Mutating a minibinder against chemotaxis protein CheX

The target is the chemotaxis protein CheX from Pontibacillus yanchengensis, or possibly one domain of it.

Target sequence: MASNQSVKEILNGTIESVKAVIPFEIEIEKPSFQDKPLLHTDLGVLIGVKGDIQGRLVIEGSKESVGLIGERMFGMPLEGEMLESFTGELANMIVGQLATIVSQRDVDIDITPPTLMDSINLFSQNEKALCVPVSLENQQSLQMTLLLED

Starting binder, a minibinder of 91 residues: SEEEKREIKKRAKLFLRIMIRMVKRKMDPRNRDNGKPPSRKEIKKVVKDIFKSFDDLYVYMRDKLEQAGDDDEDDDEFRIFFRLFEEAKSQ

The two are predicted to dock like this:
Amino acid sequence: MASNQSVKEILNGTIESVKAVIPFEIEIEKPSFQDKPLLHTDLGVLIGVKGDIQGRLVIEGSKESVGLIGERMFGMPLEGEMLESFTGELANMIVGQLATIVSQRDVDIDITPPTLMDSINLFSQNEKALCVPVSLENQQSLQMTLLLED
Amino acid sequence: SEEEKREIKKRAKLFLRIMIRMVKRKMDPRNRDNGKPPSRKEIKKVVKDIFKSFDDLYVYMRDKLEQAGDDDEDDDEFRIFFRLFEEAKSQ
């Protein structure tokens, strides 16, 4: 059973991690709860969350949005298999930063290594979803979704 | 400048991790038709095909990492990968 403090800590930690990893200014939109989140992903990352929170963290975006991030970090356009591979490394950076942030907080939360999503049924009848849109440059976006188990 | 060297090193590490991840995906038995780990010859072909367009960048990045005197845990994985790449080029 998740506490409000633990949910706040993982959410804020994820926001801090994404801000630290992405090499340009981003805007964090208002979080909203959804009963059946619509997950549209060209490229996505699944992260397990254990401890004071039982759930999953999903970070997803279009190829265009992830490509923007990759081009800024890498210094050249990324396509096809390289873009997919970059998505995995972006996930590793975000999870690594998140793990560091969480370890510095007084919470009992453990996170798993990231898994790239190709086509996964993420919906559960009993999960609540806390969705946080993230605005990037050029009208691109990411969405962060925290799927909480009972 | 020191800041420029640090940024070049960051980009070099990112490039190498991207390439290593691509190789690891092709080496995974679950992603192969025969379900078996690749032979060393197959690994060399995969590495060569992936790096075909990035040879100059690879040499530049390898040299920058060696000059920096890497001492983090990624260093061992990079050295294994550098050896595979050099073997693939020398065939």
């Amino acid at each position: 059973m998740a506490s409000n403090q633990s949910v706040k800590e993982i959410l804020n930690g994820t926001i801090e991690s994404v801000k630290a990893v992405i090499p340009f200014e981003i805007e964090i939109e208002k979080p909203s709860f959804q009963d059946k989140p619509l997950l549209h992903t060209d490229l996505g990352v699944l992260i397990g969350v254990k401890g004071d929170i039982q759930g999953r963290l999903v970070i997803e975006g279009s190829k265009e949005s992830v490509g923007l991030i990759g081009e800024r970090m890498f210094g050249m356009p990324l396509e096809g298999e390289m873009l997919e591979s970059f998505t995995g490394e972006l996930a590793n950076m975000i999870v690594g930063q998140l793990a560091t942030i969480v370890s510095q907080r007084d919470v009992d939360i453990d996170i798993t290594p990231p898994t790239l999503m190709d086509s996964i049924n993420l919906f559960s009848q009993n999960e609540k979803a806390l969705c946080v849109p993230v605005s990037l440059e050029n009208q691109q976006s990411l969405q962060m979704t925290l799927l909480l188990e009972d | 400048s020191e800041e420029e060297k640090r940024e070049i090193k960051k980009r070099a590490k990112l490039f190498l991790r991207i390439m290593i991840r691509m190789v690891k995906r092709k080496m995974d038995p679950r992603n192969r038709d025969n379900g078996k780990p690749p032979s060393r010859k197959e690994i060399k072909k995969v590495v060569k095909d992936i790096f075909k367009s990035f040879d100059d960048l690879y040499v530049y990045m390898r040299d920058k990492l060696e000059q920096a005197g890497d001492d983090d845990e990624d260093d061992d994985e990079f050295r294994i990968f550098f050896r595979l790449f050099e073997e693939a080029k020398s065939q």

The site on CheX is mostly helical, with a loop along it. It combines hydrophobic side chains, including M73, F74, M76, M82, F86 and M93, with the acidic E81, E84 and E89. The starting binder meets this surface mainly through helix 1, supported by helix 3. All structures and binding effects here are computed, and only experiments could confirm them. Each mutant is made from the current lead, the best design so far, and compared with it.

1. Basically, K26R/F54Y pushes predicted binding upward. On binder helix 1, R26 keeps the salt bridge that lysine makes with target E81. On helix 3, Y54 rests against target M82, as phenylalanine does. Binder L14 trades target M73 for E89, and binder I18 picks up target M82. These conservative mutations may improve the fit, though neither can be credited alone. This mutant becomes the current lead.

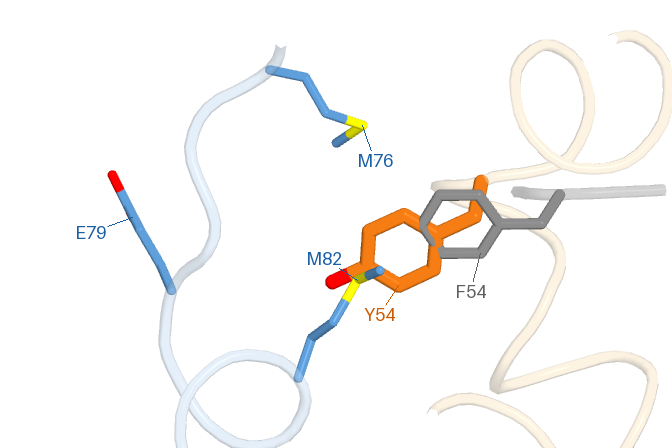
Binder F54Y beside target M76, E79 and M82, with the old side chain gray, the new one orange and target residues blue. Throughout, dashed lines are the polar contacts of just the one model drawn; only those that persist from model to model count as bonds in the text.

2. If L14E/F15A is tested, it is expected to come out far behind the current lead. In the lead, binder L14 touches target F74, E89 and M93, while binder F15 touches target F74 and M82. The mutant cannot be placed reliably on CheX. A likely cause is that it puts a negative charge against a greasy, partly acidic surface while removing a neighboring ring.

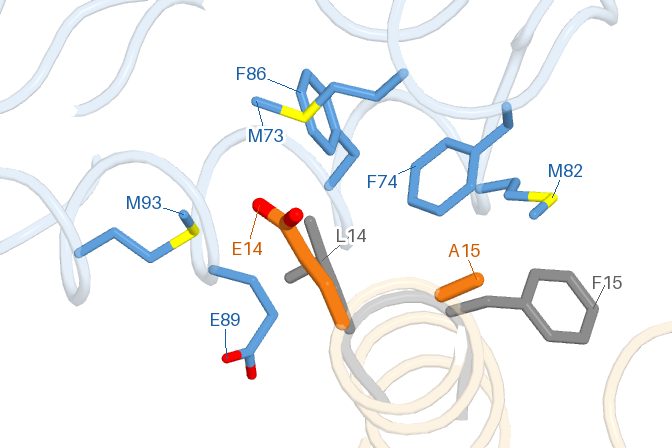
Binder L14E/F15A, laid onto the earlier design's pose, with target F74, M82, E89 and M93.

3. R11E/R21P is predicted to be strongly unfavorable for binding. In the lead, binder R11 lies against target M73 and hydrogen-bonds to its backbone. Binder R21 crosses target S85 and G88 and pairs with E89. No dependable complex emerges for the mutant. Proline cannot supply that salt bridge and may distort helix 1, while glutamate adds negative charge near an acidic site.

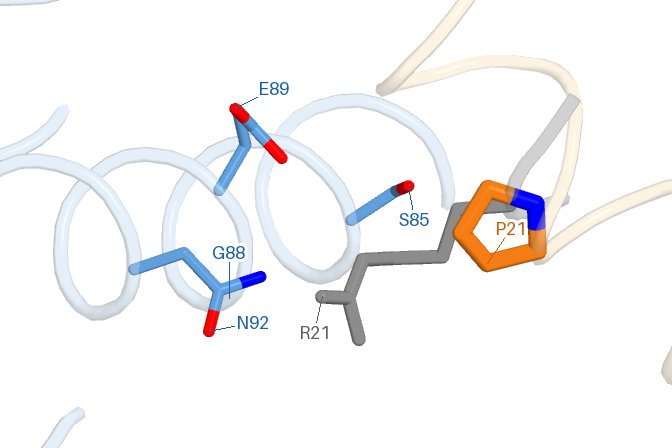
Binder R21P with target S85, G88, E89 and N92.

4. Mutant R11F/Y54M shows diminished binding in the model. Binder F11 still touches target M73 but lacks arginine's hydrogen bond, and binder M54 still touches target M82. Along helix 1, I18 and M22 lose contacts around target M82 and S85. A salt bridge gained between binder R25 and target E84 apparently fails to compensate.

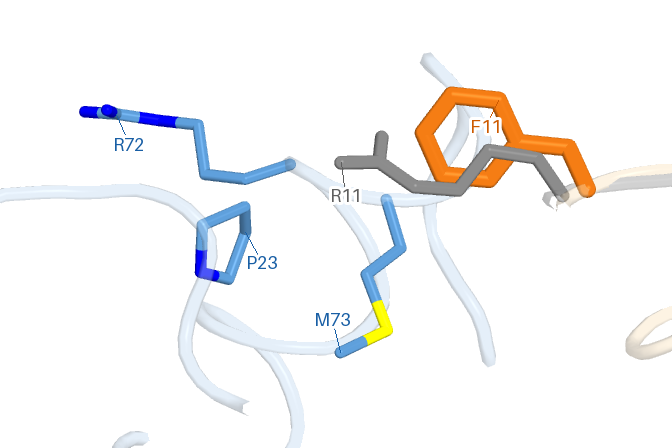
Binder R11F with target P23, R72 and M73.

5. Variant F15W/Y54F has lower predicted affinity than the current lead. Binder W15 keeps target F74 and M82 and extends to M76 and L78 in the target loop, while binder F54 stays on M82. Binder R25 pairs with target E84, but binder R11, I18 and L57 lose packing. The larger ring may win its contacts at its neighbors' expense, and the missing tyrosine hydroxyl could also matter.

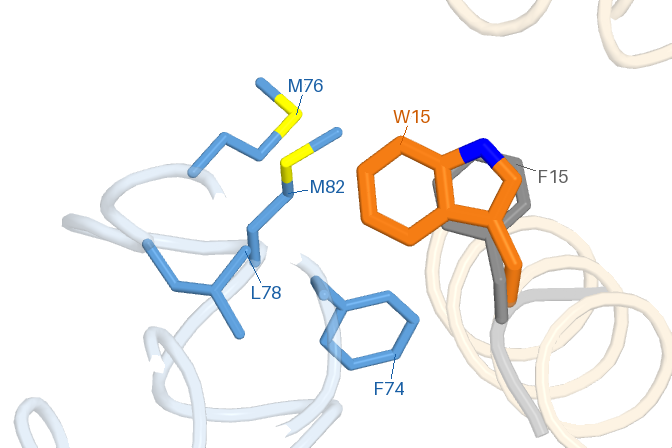
Binder F15W with target F74, M76, L78 and M82.

6. Basically, R11F/R21Q pushes computed binding sharply downward. The mutant's position on CheX is uncertain, so only the old contacts offer clues. Phenylalanine cannot donate binder R11's hydrogen bond to target M73, and neutral glutamine cannot replace binder R21's salt bridge with target E89. Glutamine suits helices, which hints that position 21 needs more than an intact backbone.

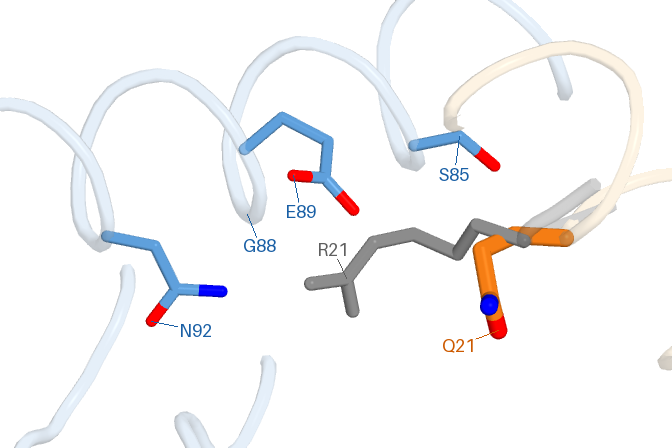
Binder R21Q with target S85, G88, E89 and N92.

7. If L14M/I18N is tested, it is predicted to trail the current lead by a wide margin. In the lead, binder I18 sits centrally among target F74, M82, S85, F86 and E89, a helical turn from binder L14. The mutant finds no convincing binding mode. Burying asparagine's amide there is probably costly, and flexible methionine may fit less snugly than leucine.

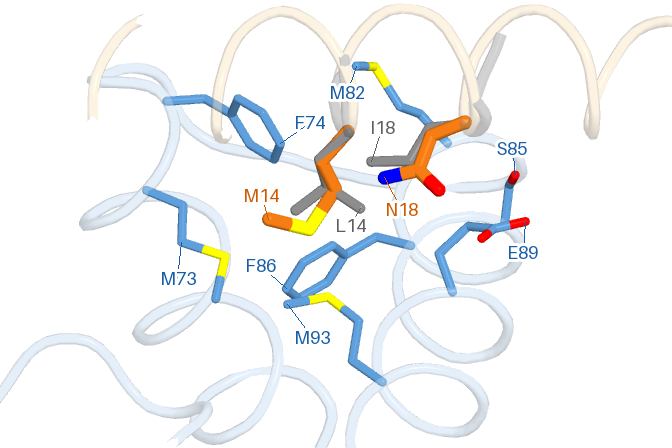
Binder L14M/I18N, laid onto the earlier design's pose, with target F74, M82, S85, F86, E89 and M93.

8. F15I/M22F is modelled as highly unfavorable for binding. In the lead, binder F15 covers target F74 and M82, and binder M22 fits against target E81, M82 and S85. No trustworthy arrangement is found afterward. Both replacements are hydrophobic, so shape is the likely problem: isoleucine lacks the flat ring, and phenylalanine lacks methionine's flexibility.

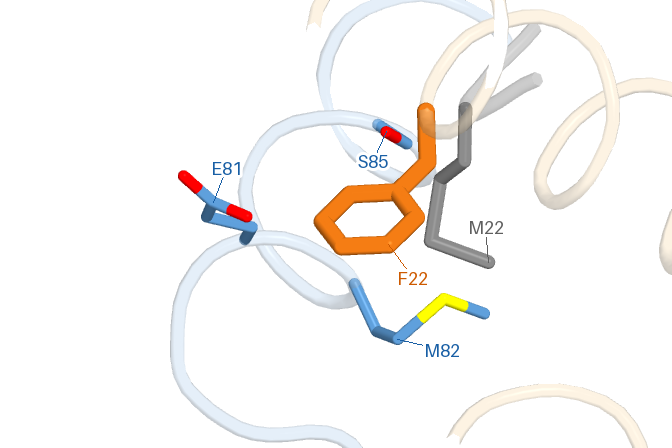
Binder M22F with target E81, M82 and S85.

9. Mutant I18T/D56E shows enhanced predicted binding. The smaller binder T18 lets go of target F74 and E89 but keeps M82, S85, F86 and the backbone hydrogen bond to S85. Binder L14 gains target M73 and F86, and the binder M22 backbone bonds to target S85, although binder R11 loses its hydrogen bond. Helix 1 may settle more comfortably. Binder position 56 makes no lasting contact either way, but could contribute indirectly. Both mutations are carried forward.

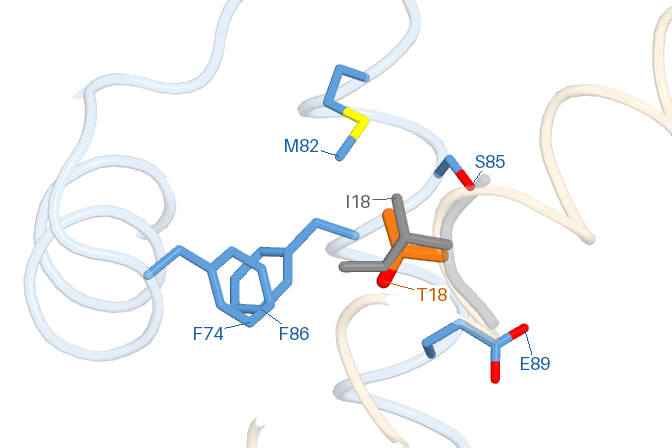
Binder I18T with target F74, M82, S85, F86 and E89.

10. Variant R11L/E86K increases computed affinity relative to the current lead. Binder R11 now merely touches target M73, whereas L11 reaches both M73 and F74, a plausible match for leucine. Binder position 86, on helix 4, stays off the interface, though its charge reversal may suit an acidic target. The gain comes despite the loss of backbone hydrogen bonds from binder T18 and M22 to target S85. This mutant becomes the current lead.

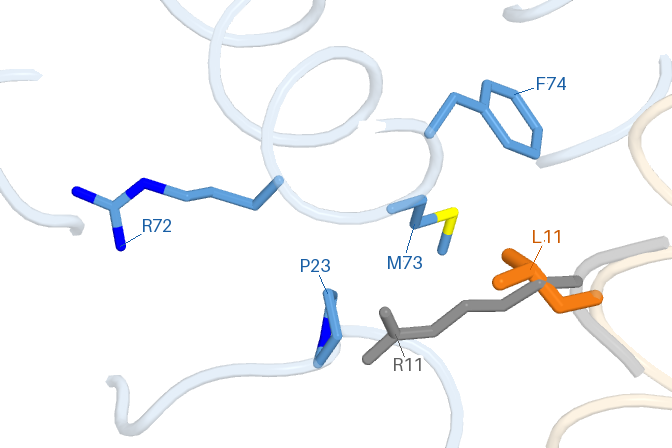
Binder R11L with target P23, R72, M73 and F74.

11. Basically, T18M/R21Y drives predicted binding steeply downward. Binder M18 regains target F74, E89 and the backbone hydrogen bond to S85. Binder Y21, however, keeps only target S85, giving up G88 and the salt bridge with E89, and binder L14 leaves target M73. The lost charge pair is a likely cause, although methionine may also crowd the center.

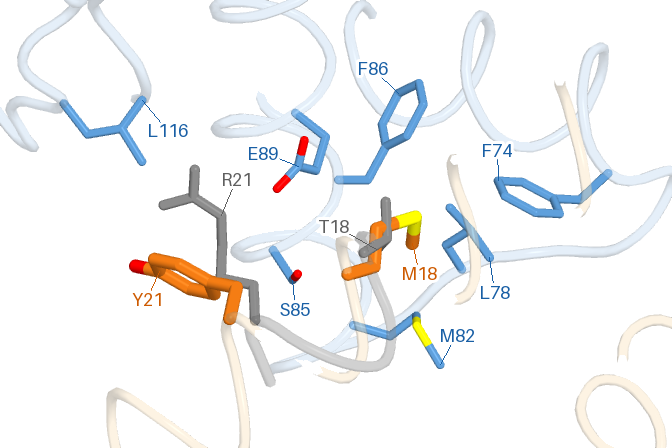
Binder T18M/R21Y with target F74, M82, S85, F86 and E89.

12. If R32I/D49E is tested, it is expected to come out ahead of the current lead. Binder position 32, on helix 2, has no persistent target contact before or after. On helix 3, the longer E49 brings its negative charge near target E81, which would ordinarily repel it, so the mutated residues' own contacts do not explain the gain. Elsewhere, binder M19 leaves target M82, while binder Y54 gains target L78 and a hydrogen bond to the E79 backbone. That hold on the loop may help. Both mutations join the current lead.

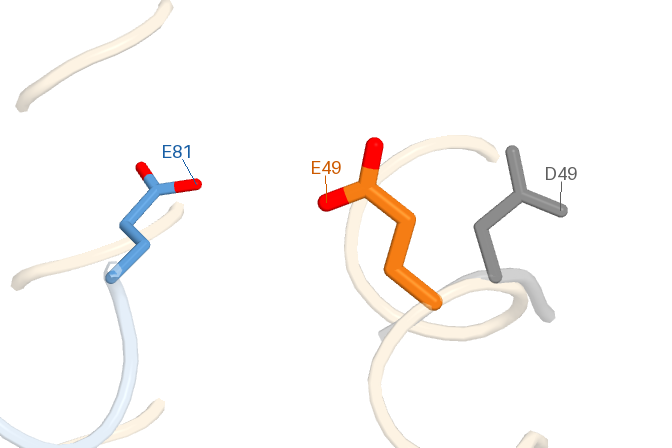
Binder D49E with target E81.

13. E49Q/M61L is predicted to be very unfavorable for binding. Binder Q49 removes the like charge near target E81, but binder L61 on helix 3 no longer reaches target F74 as methionine does. Binder Y54 also loses its hydrogen bond to the target loop. These losses seem to outweigh both the charge relief and new contacts from binder T18 and R26.

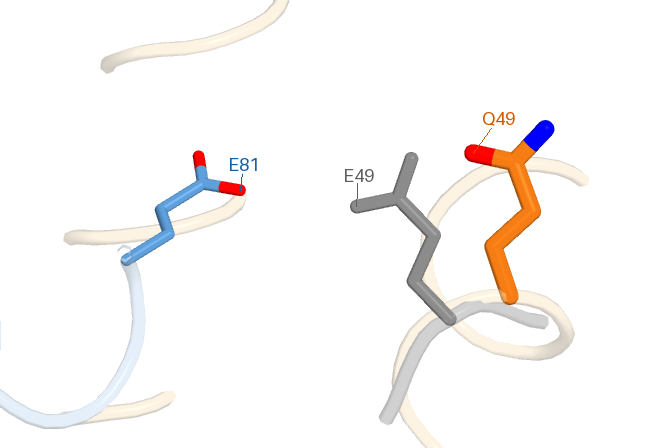
Binder E49Q with target E81.

14. Mutant L57Q/G69D has diminished computed binding. Binder L57 lies on target F74 and M76. Glutamine keeps M76 but trades packing on F74 for a hydrogen bond to its backbone, probably a poor exchange on a hydrophobic patch. Binder Y54 also releases target L78 and E79. Position 69, in a binder loop, has no regular target partner in either form.

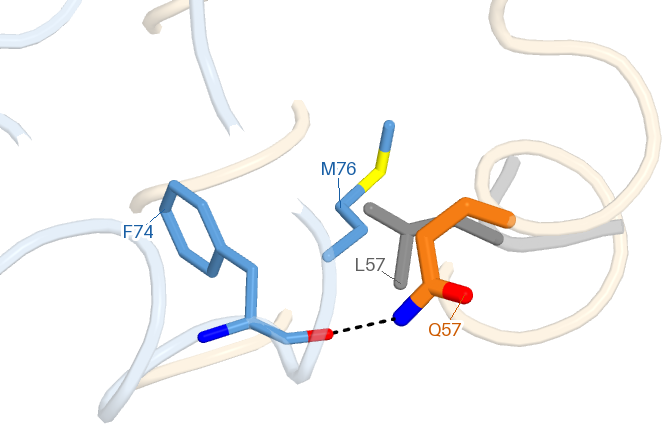
Binder L57Q with target F74 and M76.

15. Variant E4M/F15L has far lower predicted affinity than the current lead. Binder E4 makes no stable target contact in the lead, so suspicion falls on the loss of binder F15's ring against target F74 and M82. Leucine may be too small to fill that space, although the mutant's placement is too uncertain to check this.

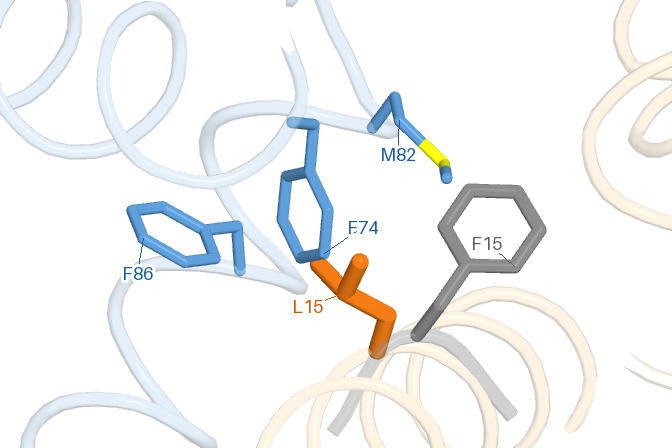
Binder F15L, laid onto the earlier design's pose, with target F74, M82 and F86.

16. Basically, L14I/F15W sends modelled binding far downward. Binder I14 retains target M73, F74 and M93 but loses F86 and E89. Binder W15 retains only target F74, and binder Y54 loses target L78 and E79. New contacts from binder R21 and M22 do not rescue the mutant. Branching nearer the backbone, beside a bulkier ring, probably spoils a close fit.

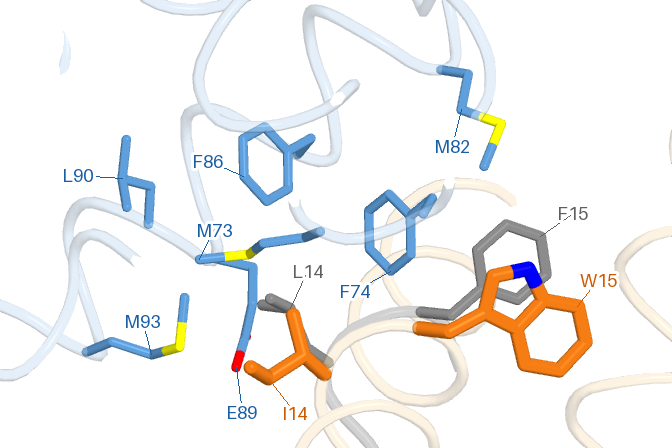
Binder L14I/F15W with target M73, F74, M82, F86, E89 and M93.

17. If T18V/P29K is tested, it is expected to fall far behind the current lead. Binder V18 keeps target S85 and F86 but exchanges M82 for E89, and binder L14 loses target M73 and F86. Valine is close to threonine in size, so the hydroxyl may matter. Alternatively, removing binder P29 may alter helix 2, even though neither residue there consistently touches CheX.

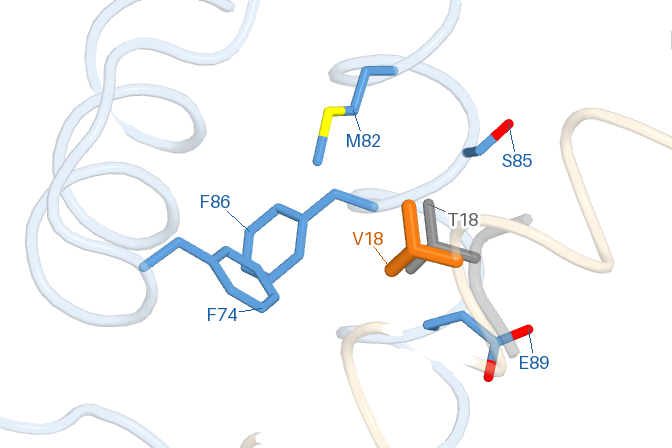
Binder T18V with target F74, M82, S85, F86 and E89.

18. R17F/R26H is computed to be strongly unfavorable for binding. In the lead, binder R17 forms a salt bridge with target E89, and binder R26 with target E81. The mutant yields no credible bound structure. Phenylalanine is uncharged and histidine mostly so at neutral pH, which probably deprives helix 1 of these anchors.

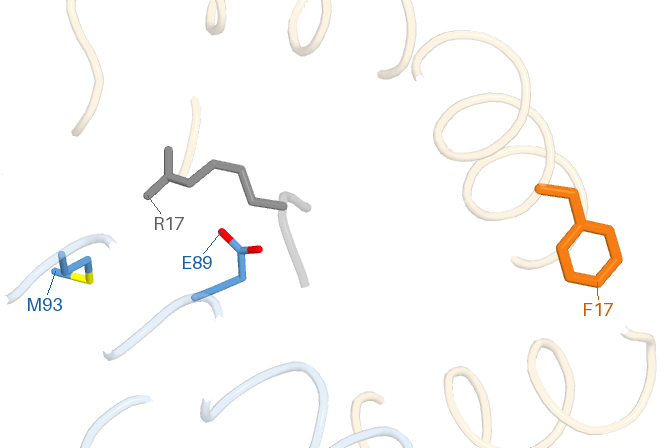
Binder R17F, laid onto the earlier design's pose, with target E89 and M93.

The best design overall is mutant 12, which carries R11L/I18T/K26R/R32I/D49E/F54Y/D56E/E86K and is predicted to bind far better than the starting binder.

Final sequence: SEEEKREIKKLAKLFLRTMIRMVKRRMDPRNIDNGKPPSRKEIKKVVKEIFKSYDELYVYMRDKLEQAGDDDEDDDEFRIFFRLFKEAKSQ

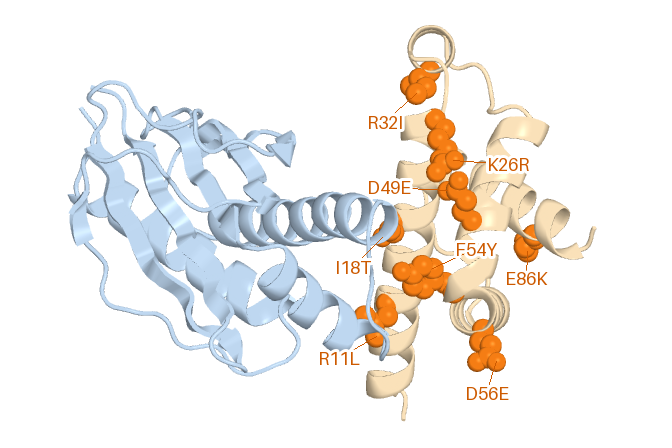
The whole final complex, with the target pale blue, the binder pale orange and side chains that differ from the start as orange spheres.

The predictions favor a binder helix with a closely fitted, mostly hydrophobic face: L11, L14, F15, T18 and M22 spread over target M73, F74, M82, F86 and M93. Beside that face they favor arginines, with binder R17 and R21 meeting target E89, binder R25 meeting target E84, and binder R26 meeting target E81. From helix 3, they favor tyrosine at 54 to hold the target loop, and hydrophobic L57 and M61 to cover the area around target F74.

Because the mutations come in pairs, preferences at single positions remain inferences. The predictions argue against replacing the arginines at binder positions 17 and 21, or placing a charge at 14, an amide at 18 or 57, or proline within helix 1. They also discourage treating hydrophobic residues as interchangeable: every mutant that replaces binder L14, F15, M22 or M61 is predicted to bind more weakly, even when the new side chain is similarly hydrophobic.